An arginine projected from a helix of the target, a bacterial CRM domain-containing protein, at one end of the binding site. From there the site ran along the helix to a short strand and a lysine-bearing loop. Facing it was a helical minibinder of 69 residues. All structures and binding effects described here were computed with a model, and none was measured.

Target sequence: MLDSKSRSFLTGLASTIPAGIHLGKQGPTEALAVQLATLLERHELVKLKFVDFKDDKKTIAADLSVATASELVRVIGNMAIFYKKNPDPDKRTIRLP

Starting binder: DEIKEILEFFKDDLENVIELLIYLIEEALEDGLSKKTEKDIKKATKVFIKVIIKYTIKFIIALIKQLNQ

Structure prediction before any mutation:
């Protein structure tokens, strides 16, 4: 589980990247979960945009973090930020404070 | 109506898996086809097929309902 310092650091880092994945009216489908997991393996920090508002963005984002075995960093406006440290230390691109 | 809603959900779900396939194909073209990338392409392709089947079934059922009105 991420501490508040790491969460703040990752939120700041995420502000400099574009959304890499979009969630529409379909909700958190298998296709979306597979896409998110695949991107997290490559980039460790991925931003998801909610294109069409769903009733509960925080619940959807939490379910996606469980499905992808990743950390939900934050939900801000229409964005959710996900983090998954690469298990291979040589492939890690992010150093937490 | 129900058919229009099904098509909108299909479009959104299909876009996610197509974007993933394009991303993986571009990775393979730029970096070469690793075992990991090949495995991920196979998985994404299976998900693509599942999306097609899922919405075909929903569409057929919706059409039958409409014809019975």
């Amino acid at each position: 589980m991420l501490d508040s310092k790491s969460r703040s650091f990752l939120t700041g880092l995420a502000s400099t990247i574009p959304a890499g994945i979009h969630l529409g009216k379909q909700g958190p489908t298998e296709a979306l979960a597979v896409q998110l997991a695949t991107l997290l393996e490559r980039h460790e920090l991925v931003k998801l945009k909610f294109v069409d508002f769903k009733d509960d963005k925080k619940t959807i984002a939490a379910d996606l973090s469980v499905a992808t075995a990743s950390e939900l960093v934050r939900v801000i406006g229409n964005m959710a930020i996900f983090y998954k440290k690469n298990p291979d230390p040589d492939k890690r691109t992010i150093r937490l404070p | 109506d129900e058919i229009k809603e099904i098509l909108e959900f299909f479009k959104d779900d299909l876009e996610n898996v197509i974007e993933l396939l394009i991303y993986l194909i571009e990775e393979a073209l730029e970096d070469g086809l690793s075992k990991k990338t090949e495995k991920d392409i196979k998985k994404a392709t299976k998900v693509f097929i599942k999306v097609i089947i899922k919405y075909t079934i929903k569409f057929i059922i919706a059409l039958i309902k409409q014809l019975n009105q």

The binder's first helix spanned the site from target K25 to R42 and H43, while its second lay beside target E30, A31, V34 and E41. Each variant carried one binder mutation and was compared with the current lead, initially the starting design.

## Variant 1: E27->D

On this prediction, E27->D would make binding much weaker. Binder E27, in the first helix, had formed a salt bridge with target R42, but the variant had no reliable docked structure. Aspartate keeps the charge on a side chain one carbon shorter, so reach may have mattered.

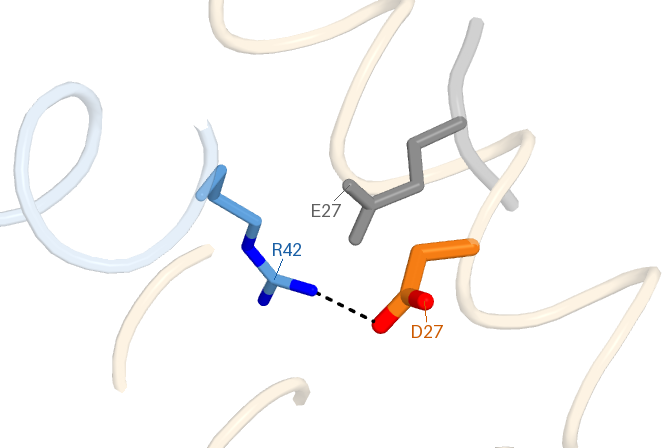
E27->D beside target R42, with the old side chain in gray, the new one in orange and the target in blue. Only one of the repeated predictions is pictured each time, with dashes for its possible hydrogen bonds; only those that persist from model to model count as bonds in the text.

## Variant 2: F9->M

Applied to the current lead, F9->M favored predicted binding. Binder F9, early in the first helix, had rested against target K25, whereas methionine met both K25 and Q26. A flexible chain probably followed this loop better than a rigid ring. Although binder E8 lost its salt bridge to K25, this variant became the current lead.

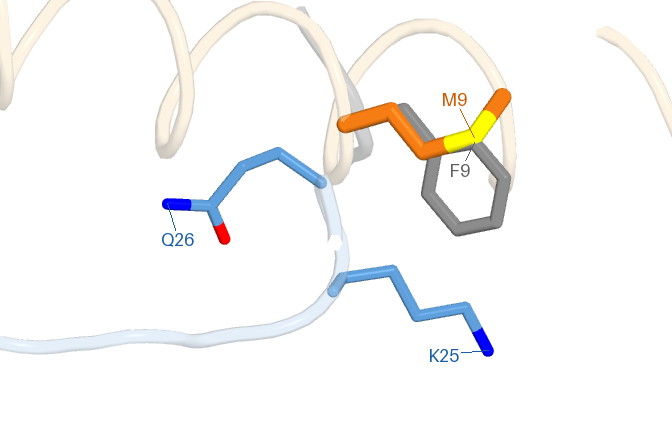
F9->M with target K25 and Q26.

## Variant 3: E8->Y

The E8->Y variant was predicted to bind far more weakly than the current lead. Glutamate and tyrosine both lay against target K25, so the contacts did not explain the difference. Removing a negative charge near the lysine may have cost attraction even without a salt bridge.

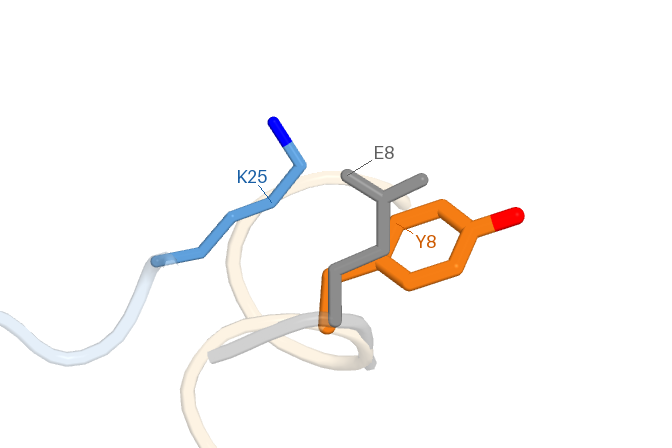
E8->Y next to target K25.

## Variant 4: L20->Y

By the calculation, L20->Y would weaken binding greatly. Binder L20, midway along the first helix, had nestled among target V34, Q35 and T38. With tyrosine, the complex could not be modelled with confidence. The larger, polar-tipped ring presumably fitted poorly between the helices.

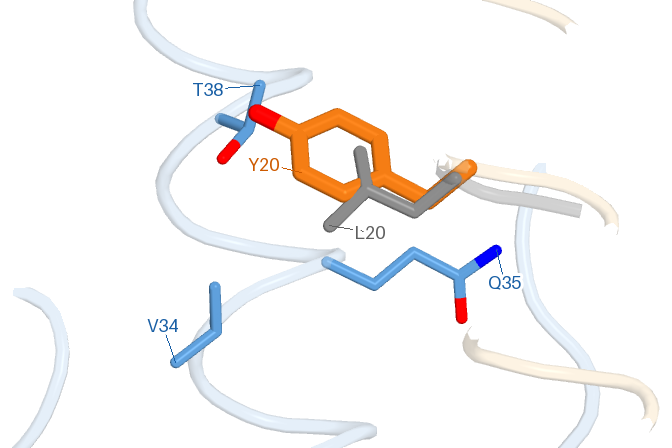
L20->Y overlaid on the earlier design's pose, with target V34, Q35 and T38.

## Variant 5: N16->Y

Introducing N16->Y strongly disfavored modelled binding. Binder N16 had hydrogen-bonded to the backbone of target H22 and to Q26 and Q35, while touching A31 and L32. The variant's placement was uncertain. A small amide can both donate and accept hydrogen bonds in a tight space, a role that tyrosine was probably too bulky to fill.

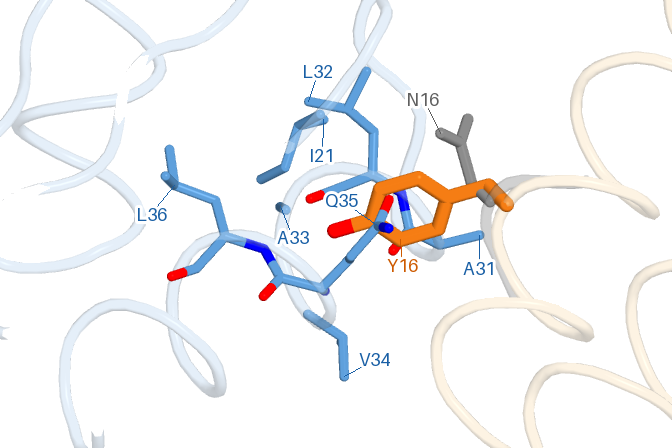
N16->Y overlaid on the earlier design's pose, among target residues including I21, A31, L32 and Q35.

## Variant 6: V51->L

With V51->L, the binder was expected to bind much less strongly than the current lead. Binder V51, in the second helix, had only grazed target A31, and leucine yielded no dependable complex. The longer side chain may have crowded the target or disturbed the binder's own packing.

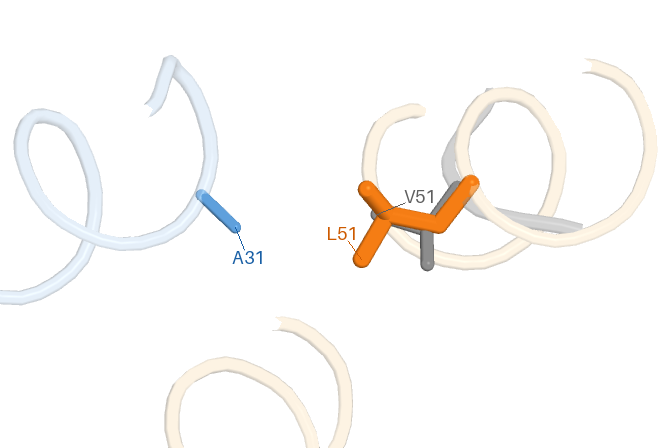
V51->L overlaid on the earlier design's pose, near target A31.

## Variant 7: Y23->R

On this prediction, Y23->R would leave binding far weaker. Binder Y23 had lain against target L39 and R42 and hydrogen-bonded to H43, whereas arginine merely brushed G20 and L39.

Elsewhere, binder D12 and N16 gained hydrogen bonds to target H22, and the backbone of binder V17 gained one to Q35, but N16 lost its contacts with Q26, A31 and L32. The new bonds apparently could not make up for the losses, and a positive charge near target R42 may have added repulsion.

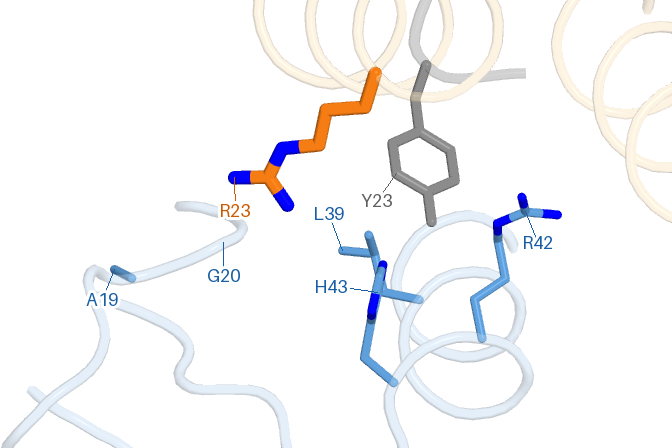
Y23->R with target A19, G20, L39, R42 and H43.

## Variant 8: L20->E

Applied to the current lead, L20->E heavily disfavored computed binding. Leucine's fit against target V34, Q35 and T38 gave way to an uncertain arrangement. Partly burying a carboxylate is costly, and together with the tyrosine result this suggested a need for a moderately sized, nonpolar side chain.

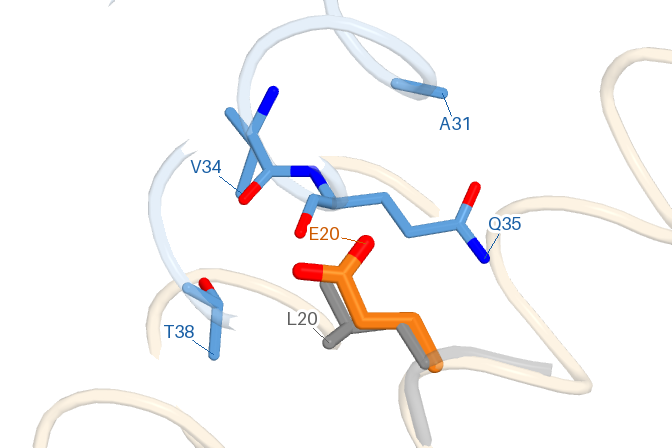
L20->E overlaid on the earlier design's pose, with target A31, V34, Q35 and T38.

## Variant 9: L63->K

The L63->K variant was predicted to bind more weakly than the current lead. Neither side chain, late in the binder's second helix, made lasting contact with the target. The interface offered no explanation, though an effect on the binder's fold was possible.

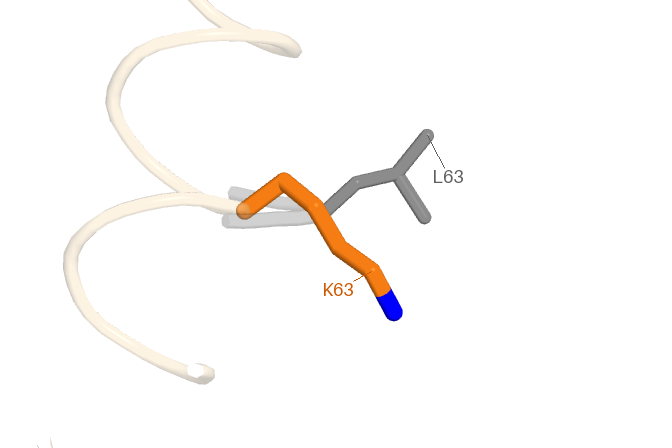
L63->K, with no target residue close enough to be drawn.

## Variant 10: L24->I

According to the model, L24->I would make binding much weaker. Binder L24, in the first helix, had lightly touched target T38 and R42, and the variant could not be docked convincingly. Isoleucine matches leucine in size but branches nearer the backbone, which suggested that shape mattered here.

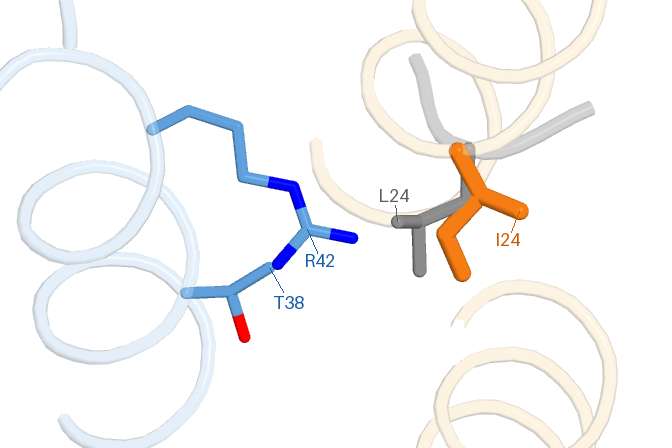
L24->I overlaid on the earlier design's pose, with target T38 and R42.

## Variant 11: D13->L

In the current lead, D13->L sharply disfavored predicted binding. Binder D13, in the first helix, had sat against target Q26 and T29 and hydrogen-bonded to T29. No trustworthy arrangement emerged with leucine, whose bulkier, nonpolar side chain probably suited this polar loop poorly.

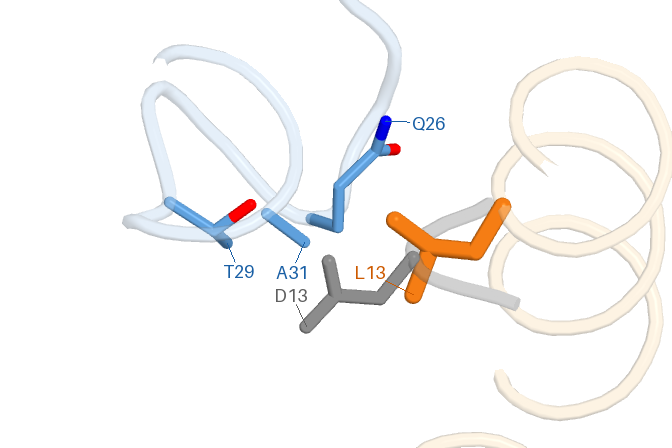
D13->L with target Q26, T29 and A31.

## Variant 12: L24->F

With L24->F, the binder was computed to bind far more weakly than the current lead. Leucine's light contact with target T38 and R42 again gave way to an unreliable complex. Since isoleucine and phenylalanine are both hydrophobic, leucine's particular shape seemed important, perhaps for packing within the binder.

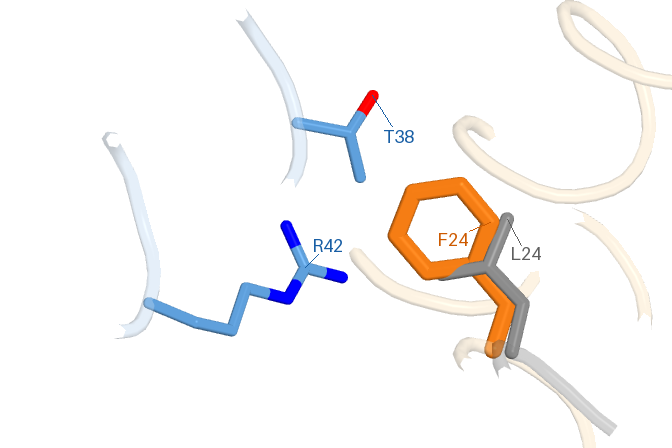
L24->F overlaid on the earlier design's pose, with target T38 and R42.

## Variant 13: E19->R

On this prediction, E19->R would reduce binding greatly. Binder E19, in the first helix, had hydrogen-bonded to target Q35, and the arginine variant had no well-defined position. The mutation replaced an acceptor with a longer, positively charged donor, which may have disrupted the bonding around Q35.

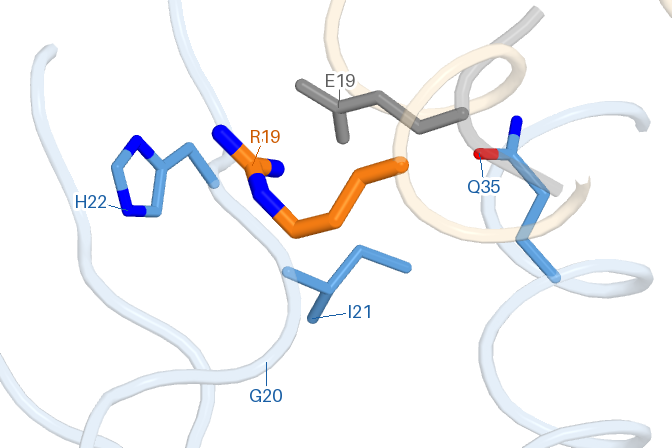
E19->R with target G20, I21, H22 and Q35.

## Variant 14: D13->Y

Applied to the current lead, D13->Y strongly disfavored modelled binding. Aspartate had fitted against target Q26 and T29, but tyrosine left the docking in doubt. Its hydroxyl can hydrogen-bond, yet the ring probably demanded too much room and held that group too far out for T29.

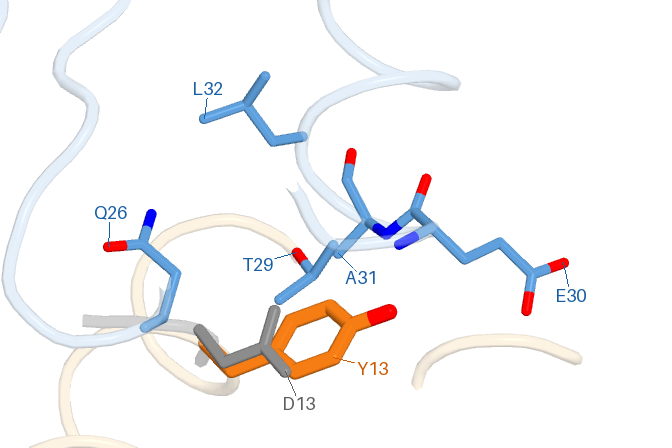
D13->Y overlaid on the earlier design's pose, with target Q26, T29, E30, A31 and L32.

## Variant 15: D13->E

The D13->E variant was expected to bind much more weakly than the current lead. Glutamate preserved the charge, the packing on target Q26 and T29 and the hydrogen bond to T29, and it also reached A31. These contacts did not account for the loss. All the replacements for D13 were bulkier than aspartate, which hinted at limited space.

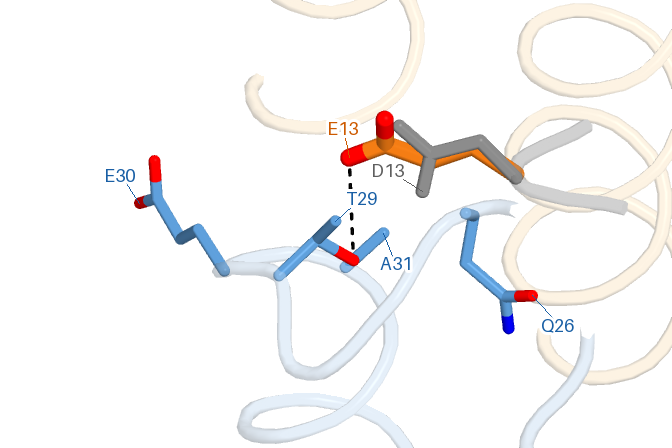
D13->E with target Q26, T29, E30 and A31.

## Variant 16: D12->N

By the calculation, D12->N would make binding stronger. Binder D12, in the first helix, had touched target G24 and Q26 and hydrogen-bonded to the K25 backbone. Asparagine kept that bond and the Q26 contact, though not the one with G24. With no contact gained, the cause was unclear, but a neutral amide may have been easier to bury against the loop. This variant became the current lead.

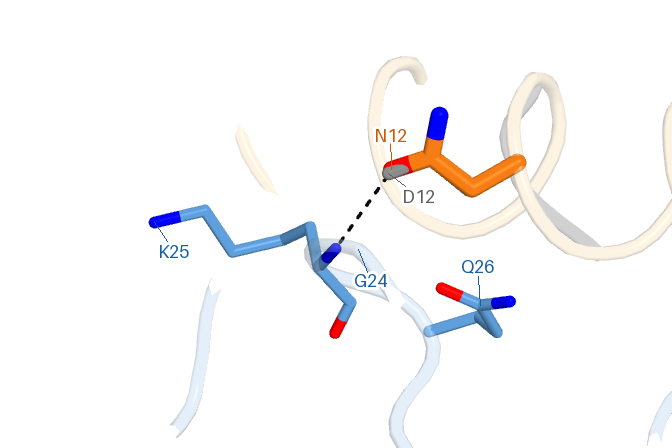
D12->N with target G24, K25 and Q26.

## Variant 17: E8->M

Added to the current lead, E8->M disfavored predicted binding. Binder E8 had lain against target K25, which methionine scarcely reached. As with tyrosine, losing the negative charge may have contributed, and glutamate was retained.

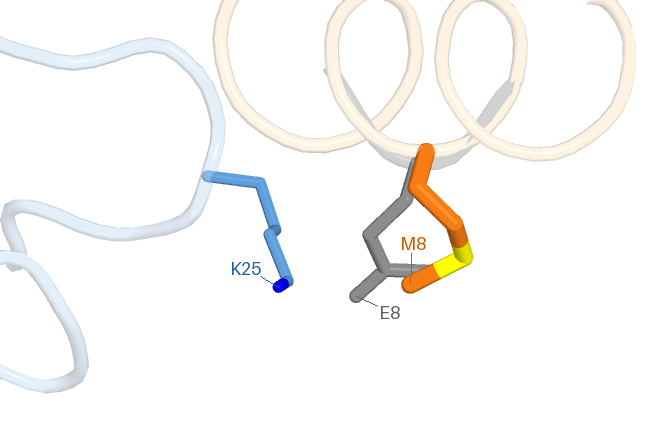
E8->M next to target K25.

## What the target favored

The best design carried F9->M/D12->N. It was predicted to bind far better than the starting design, and its interface was modelled with confidence.

Final binder: DEIKEILEMFKNDLENVIELLIYLIEEALEDGLSKKTEKDIKKATKVFIKVIIKYTIKFIIALIKQLNQ

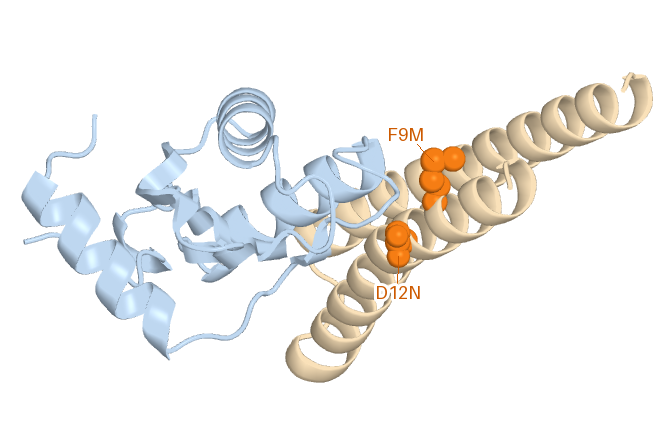
The whole final complex, with the target in pale blue, the binder in pale orange and the side chains that differ from the start as orange spheres.

The predictions favored a closely fitted first helix. Against the target's K25–T29 loop, they preferred acidic E8, flexible M9, a neutral amide at N12 and a short carboxylate at D13. In the center, they favored the small amide of binder N16 among target H22, Q26 and Q35, an acceptor at E19 for Q35, and nonpolar L20 against V34 and T38. At the far end, they favored the ring of binder Y23 against target L39, R42 and H43, and the full reach of E27 to R42.

In the second helix, binder K36, D40 and K50 formed salt bridges with target E41, R42 and E30, respectively, while K43 and V47 supplied packing, but these positions went untested.

The predictions argued against added bulk at binder positions 13, 16, 20 and 51, an acid at 20, arginine at 19 or 23, and replacing L24 or L63 despite their slight or absent target contact. Both predicted gains came from modest changes beside target K25 and Q26.